# Fitting a nanobody to the helices of chorismate mutase

The surface this nanobody covered on bacterial chorismate mutase was almost entirely helical, with nonpolar side chains lying among arginines, glutamates and glutamines. All the structures and binding effects described here were computed, and none was measured.

The target: MASPEDCKSLQDVRREIDALDEEIIRLLGRRAGYVHAAARFKTSEEHVAAPDRQAAMMKVRRAWAEREGLSPDVIEDVYRRLVAYFIEREMREWQSPDRAR

The starting nanobody: EVQLVESGGRLVRTGGSLRLSCAASGSISNIDIIGWFRQAPGKEREVVALIFPPIDSTWHADFVKGRFTISRDNAKNTVYLQMNSLKPEDTAVYYCAAYNLVRPGEYWGQGTQVTVSS

Predicted complex (target, then binder):
Amino acid sequence: MASPEDCKSLQDVRREIDALDEEIIRLLGRRAGYVHAAARFKTSEEHVAAPDRQAAMMKVRRAWAEREGLSPDVIEDVYRRLVAYFIEREMREWQSPDRAR
Amino acid sequence: EVQLVESGGRLVRTGGSLRLSCAASGSISNIDIIGWFRQAPGKEREVVALIFPPIDSTWHADFVKGRFTISRDNAKNTVYLQMNSLKPEDTAVYYCAAYNLVRPGEYWGQGTQVTVSS
């Protein structure tokens, strides 16, 4: 991956950003796979939330945001949405597992 | 700290309707999941319906099949469960629950009894 200083045009910068966004989305897809794999170990109530674990996870994400020079509040808000999405997704699949495979 | 108070549970006939209310108070900003669970005698507590405020979405268990509808009134900090076409199998204590994904803790109301007679 080229560094920002190696880019010679706005087009080069945009190409690198597009590559990063593709990788971020790929990693989110892998995360969803592990969230799904965890479902078989959960009770009905744990499918909804694991409050202590979720809070600990969020605290760590805020610290990572600070390390990267990003706003902890903004990153927390991103992860609130992301985690809520994965929980709802798994609730729907747990309820009515279609087939796929 | 979040406090949840349910109301509206009572005896109704099969086929009847009932609306449950859950009033939320305290530190209610950033409630990330809120909704309803139920527990019939001798059975495990099970999730009925949820609201996911961060993604503006709702979820309902298949066993209520469009008979129940969860909603909220932001001005009143109140979540409702509209229960239609009630069956004896819906007899249970109904609990409101809320979760914050940032601060530890889950919050539960005291429960409200719903009894559906034939």

Residues are numbered sequentially along each chain, not by an antibody scheme. Each round mutated the incumbent, meaning the best design up to that point, and was judged against it.

## Round 1: L50I+L101P

The binder's Leu50, in CDR2, rested against target Val48, while its Leu101, in CDR3, touched target Gln54 and Val83. L50I+L101P was worth a look because it severely impaired predicted binding.

The variant had no reliable pose. Proline may have distorted CDR3, or isoleucine's branching may have fitted poorly beside Val48, but the effects could not be separated.

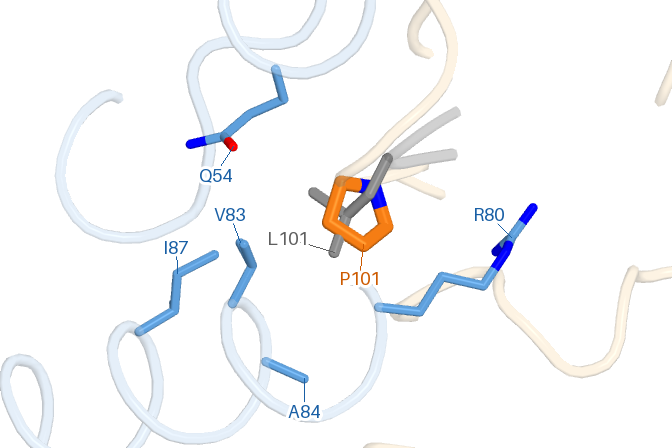
L101P laid onto the earlier pose, with the old side chain gray, the new one orange, and target Gln54, Arg80, Val83, Ala84 and Ile87 blue. The close-ups each come from a single predicted structure, whose polar contacts are dashed; some don't hold up in repeat predictions, and the text doesn't count them.

## Round 2: F52K+T58K

In CDR2, Phe52 lay against target Ala84, Ile87 and Glu88, and the backbone of Thr58 hydrogen-bonded to target Arg92. The F52K+T58K variant's predicted binding fell far below the incumbent's.

No dependable complex emerged. Lysine might seem a good partner for Glu88, but putting a charge on a partly nonpolar patch could have been costly. Neither mutation could be blamed alone.

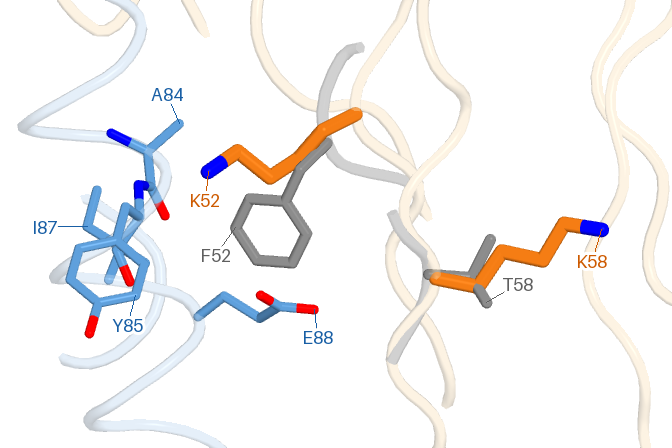
F52K+T58K laid onto the earlier pose, with target Ala84, Tyr85, Ile87 and Glu88.

## Round 3: L50F

L50F put an aromatic ring in place of the binder's leucine beside target Val48. With this mutation, the predicted result was an improvement in binding, and the variant became the incumbent.

Phe50 still touched Val48. Binder Phe52 traded target Ala84 for Met91, and binder Pro54 stopped packing against target Arg81. The larger side chain may have resettled CDR2, though the contacts gave no clear reason for the gain.

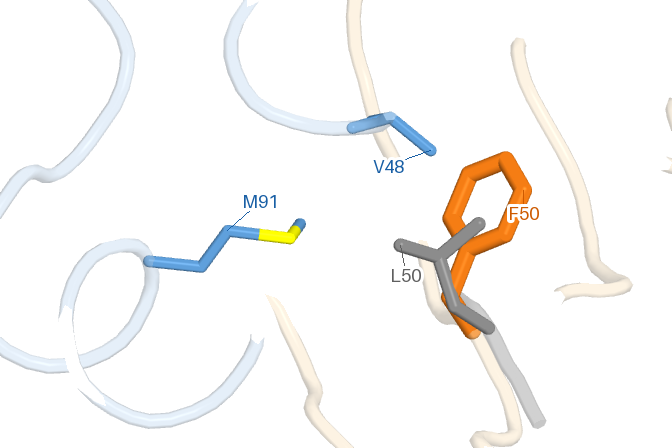
L50F beside target Val48 and Met91.

## Round 4: P104G

Pro104, in the binder's CDR3, sat against target Ala55. P104G deserved attention because it improved predicted binding, and it joined L50F in the incumbent.

Gly104 only grazed target Pro51 and Ala55, so added packing did not explain the result. Glycine allows backbone angles that proline forbids, which may have let the loop lie more comfortably.

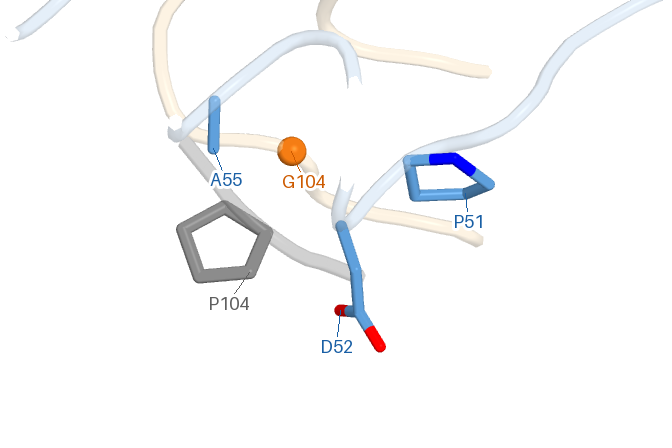
P104G with target Pro51, Asp52 and Ala55.

## Round 5: D32S

Asp32, in CDR1, packed against target Arg80 and formed a salt bridge with it. The D32S variant's computed binding underperformed the incumbent's by a wide margin.

The variant could not be placed with confidence. Serine can make hydrogen bonds but has no negative charge, so losing the salt bridge was the likely cause.

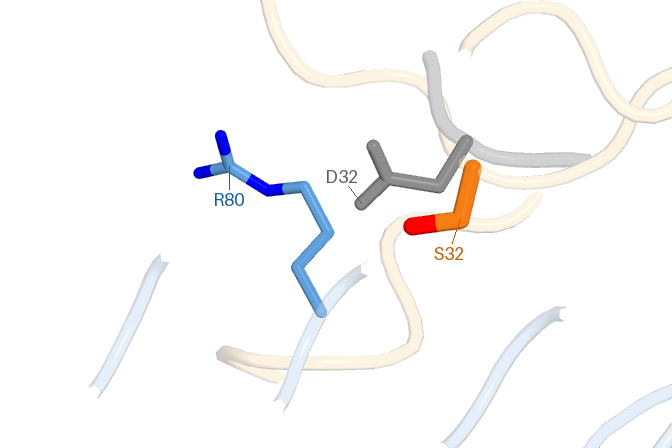
D32S laid onto the earlier pose, beside target Arg80.

## Round 6: L101W+E106M

In the incumbent's CDR3, Leu101 touched target Gln54, Val83 and Ala84, and Glu106 touched target Pro51. When the binder took on L101W+E106M, the modelled result was a large loss of binding.

The pose was uncertain. Either tryptophan's bulk or the removal of glutamate's charge could have unsettled the loop, and this round could not tell them apart.

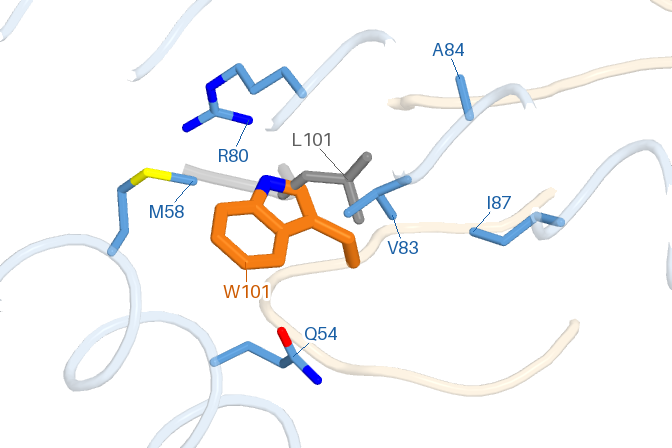
L101W among target Gln54, Met58, Arg80, Val83, Ala84 and Ile87.

## Round 7: R103N

Arg103, in CDR3, only brushed target Ala55. R103N was notable because it sharply weakened predicted binding.

Asn103 brushed Ala55 too, but binder Asp32 and Pro54 stopped packing against target Arg80, and binder Trp59 lost its hydrogen bond to the backbone of target Met91. The local contacts did not explain this. The arginine may have helped indirectly, through loop shape or charge.

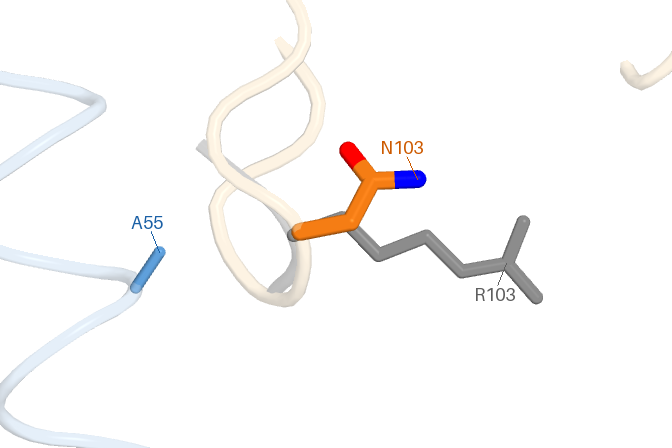
R103N near target Ala55.

## Round 8: L101W

L101W now came alone, enlarging the binder's leucine next to target Gln54, Val83 and Ala84. The variant's predicted binding trailed far behind the incumbent's, so this mutation was damaging even without E106M.

Trp101 reached target Ala49, Gln54, Arg80, Val83 and Ile87, but binder Asp32 and Pro54 lost their packing against Arg80. The big ring probably made room for itself at the expense of neighbouring interactions. Touching more of the target did not mean fitting it better.

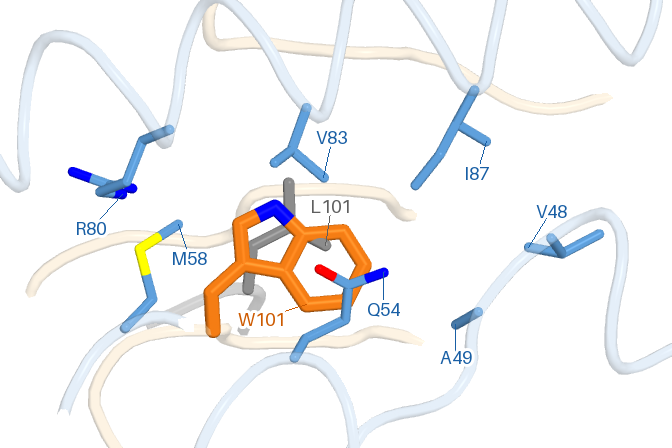
L101W with target Val48, Ala49, Gln54, Met58, Arg80, Val83 and Ile87.

## Round 9: N30D+L101N

Binder Asn30 made only glancing contact with target Arg80, while binder Leu101 lay against target Gln54, Val83 and Ala84. With N30D+L101N, the expected result was a steep loss of binding.

Asp30 formed a salt bridge with Arg80, and Asn101 kept Gln54 and made a backbone-to-backbone hydrogen bond with target Ala55. However, the Val83 and Ala84 contacts went, as did the packing of binder Asp32 against Arg80 and binder Glu106 against target Pro51. Asparagine may have been too polar for its site, or Asp30 may have competed with Asp32.

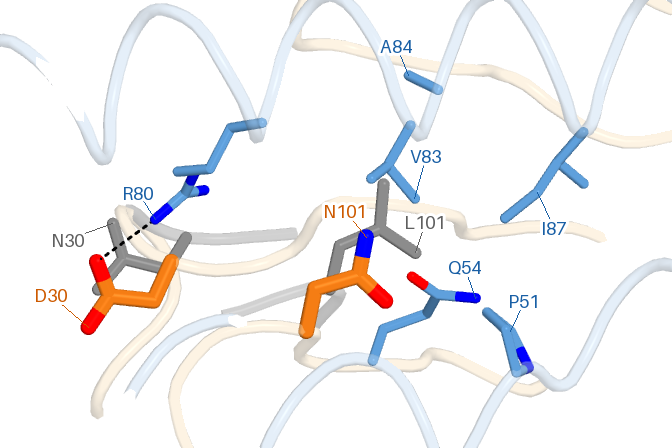
N30D+L101N with target Pro51, Gln54, Arg80, Val83, Ala84 and Ile87.

## Round 10: F52R+R103Q

The incumbent's Phe52 rested on target Ile87, Glu88 and Met91, and its Arg103 skimmed target Ala55. F52R+R103Q merited a look because it greatly impaired computed binding.

There was no trustworthy pose to inspect. The pair echoed earlier losses by placing a charge at position 52 and removing the arginine at 103, so either mutation could have contributed.

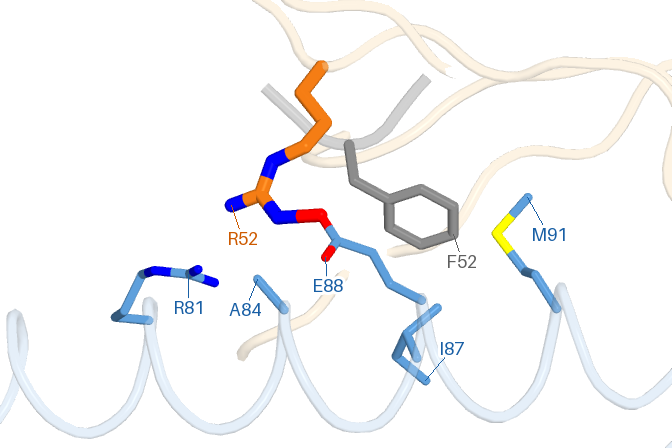
F52R with target Arg81, Ala84, Ile87, Glu88 and Met91.

## Round 11: T58E

Binder Thr58 used its backbone to hydrogen-bond to target Arg92. The T58E variant's predicted binding paralleled that of the incumbent, which stayed in place.

Glu58 kept the same bond and formed no salt bridge with the arginine. The side chain probably mattered little because the main chain made the contact.

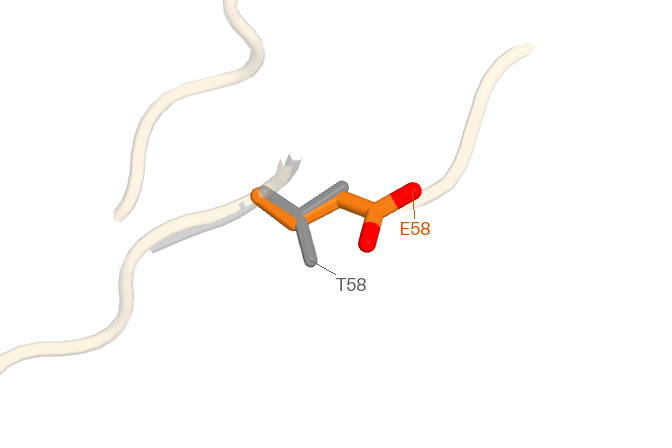
T58E, with no target residue close enough to be drawn.

## Round 12: I31F+F50L

Ile31, in CDR1, had no steady contact with the target, and binder Phe50 touched target Val48. When the binder took on I31F+F50L, the predicted result was better binding. This became the incumbent, keeping Gly104 and returning position 50 to leucine.

The backbones of Phe31 and its binder neighbours Ser29 and Asn30 now hydrogen-bonded to target Arg80. Leu50 touched target Val48 and Met91, and binder Tyr99 gained target Pro51. In exchange, binder Phe52, Trp59 and Leu101 lost target Met91, Trp94 and Val83, respectively.

Phe31 may have shaped CDR1 so that its backbone oxygens faced the arginine. That would fit with leucine having been the weaker option in round 3, but I31F was not tested alone, so the credit belonged to the pair.

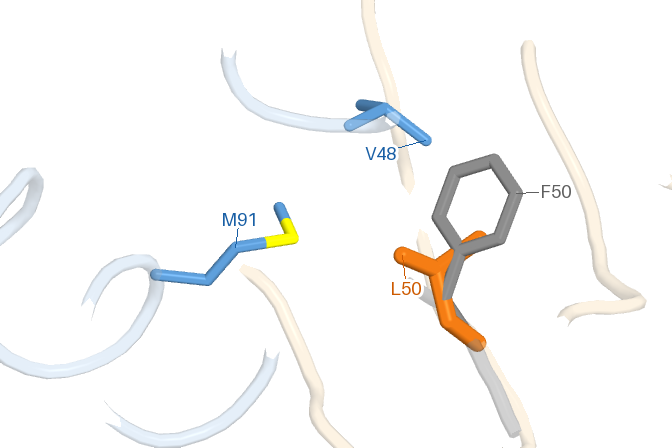
F50L beside target Val48 and Met91.

## Round 13: D32W

Binder Asp32 still packed against target Arg80 and held its salt bridge. D32W was instructive because it drastically reduced predicted binding.

No convincing pose was found. Tryptophan removed the negative charge and probably also crowded the place where CDR1 met the arginine.

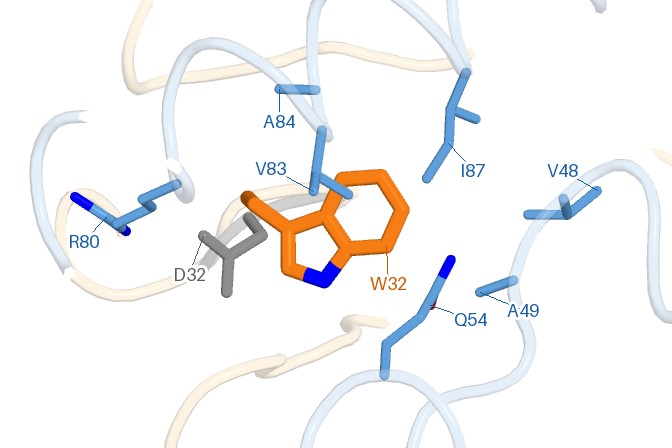
D32W laid onto the earlier pose, with target residues including Gln54, Arg80, Val83 and Ile87.

## Round 14: T58M

In this incumbent, binder Thr58 had only a faint contact with target Glu88. The T58M variant's modelled binding roughly matched the incumbent's, and the mutation was not kept.

Met58 made a backbone hydrogen bond to target Arg92. Binder Val47 gained target Met91 and binder Phe52 gained target Ala84, while binder Asn30 lost its bond to target Arg80. These shifts may have cancelled out, with the side chain at 58 again contributing little.

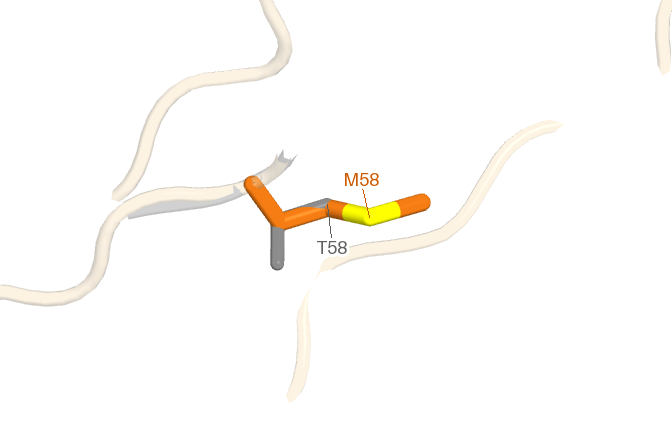
T58M, with no target residue near enough to appear.

## Round 15: D32G

D32G removed the binder side chain that lay against target Arg80 and paired with its charge. The predicted result was a heavy loss of binding.

Gly32 merely grazed target Ala84, and the backbone bonds from binder Ser29, Asn30 and Phe31 to Arg80 all disappeared. A new hydrogen bond from binder Trp59 to target Gln95 did not compensate. Together with the serine and tryptophan variants, this suggested that Asp32 held the arginine where the rest of CDR1 could reach it.

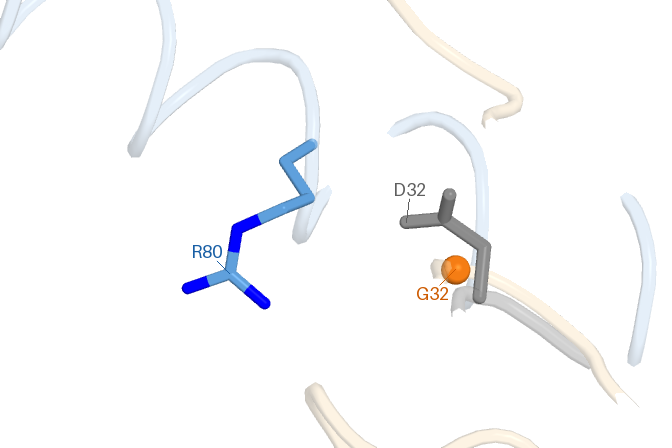
D32G beside target Arg80.

## Round 16: I55P

Ile55, in CDR2, nestled against target Arg81, Ala84 and Tyr85. I55P was worth examining because it strongly impaired predicted binding.

Pro55 made no lasting target contact. Binder Ser29, Phe31 and Pro54 also lost contacts with target Arg80, although binder Trp59 gained target Trp94 and binder Leu101 gained target Ala84 and Ile87. Proline likely gave up isoleucine's reach and bent the loop, shifting the nanobody on the helix.

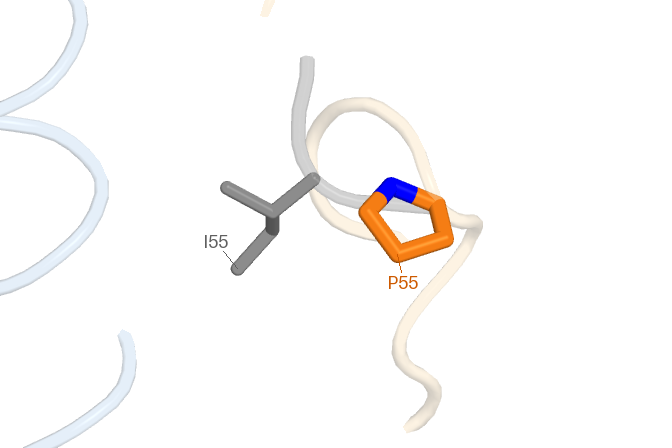
I55P, with the old binder laid onto the new pose and no target residue close enough to be drawn.

## Round 17: D32I+F52H

Binder Asp32 formed the salt bridge with target Arg80, and binder Phe52 leaned on target Ile87 and Glu88. The D32I+F52H variant's predicted binding fell far short of the incumbent's.

Its placement on the target was unresolved. Earlier rounds made the loss of Asp32 a plausible cause, but the smaller, more polar histidine may have added to the damage.

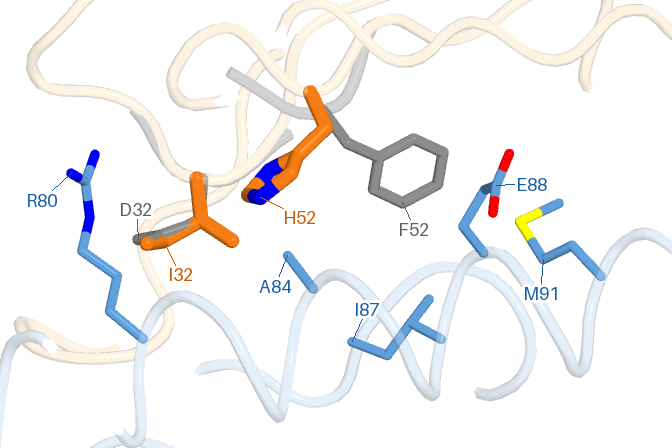
D32I+F52H laid onto the earlier pose, with target Arg80, Ala84, Ile87, Glu88 and Met91.

## The resulting design: I31F+P104G

The best design overall was the round 12 variant, which differed from the start by I31F+P104G. Its predicted binding was far better than the starting nanobody's, and its interface was modelled with confidence.

Its sequence: EVQLVESGGRLVRTGGSLRLSCAASGSISNFDIIGWFRQAPGKEREVVALIFPPIDSTWHADFVKGRFTISRDNAKNTVYLQMNSLKPEDTAVYYCAAYNLVRGGEYWGQGTQVTVSS

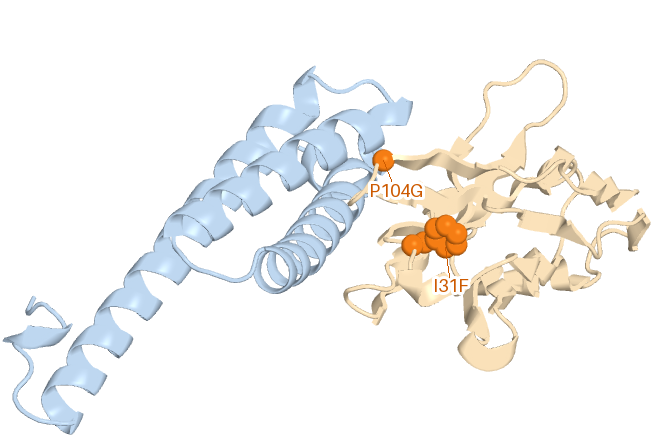
The whole final complex, with the target pale blue, the binder pale orange and the changes I31F and P104G as orange spheres.

## What this target wants from a binder

Above all, the predictions favored a CDR1 built around target Arg80, with aspartate at binder position 32 for the salt bridge and backbone hydrogen bonds from positions 29 to 31. That arrangement appeared with Phe31 and Leu50 together.

In CDR2, they favored nonpolar side chains: leucine or phenylalanine at 50 against target Val48, and isoleucine at 55 against target Arg81, Ala84 and Tyr85. Phe52 covered target Ile87 and Glu88, though it was only ever replaced alongside another mutation. Position 58 accepted threonine, glutamate or methionine about equally. Binder Ser57 and Trp59 bonded to target Glu88 and Met91, respectively, but were never varied.

In CDR3, they favored a medium-sized nonpolar leucine at 101, flexible glycine at 104, and arginine at 103 despite its scant contact.

The predictions went against uncharged replacements for Asp32, proline at 55, tryptophan at 101 and asparagine at 103, and less certainly against a positive charge at 52. New contacts elsewhere generally did not make up for a disturbed fit around target Arg80.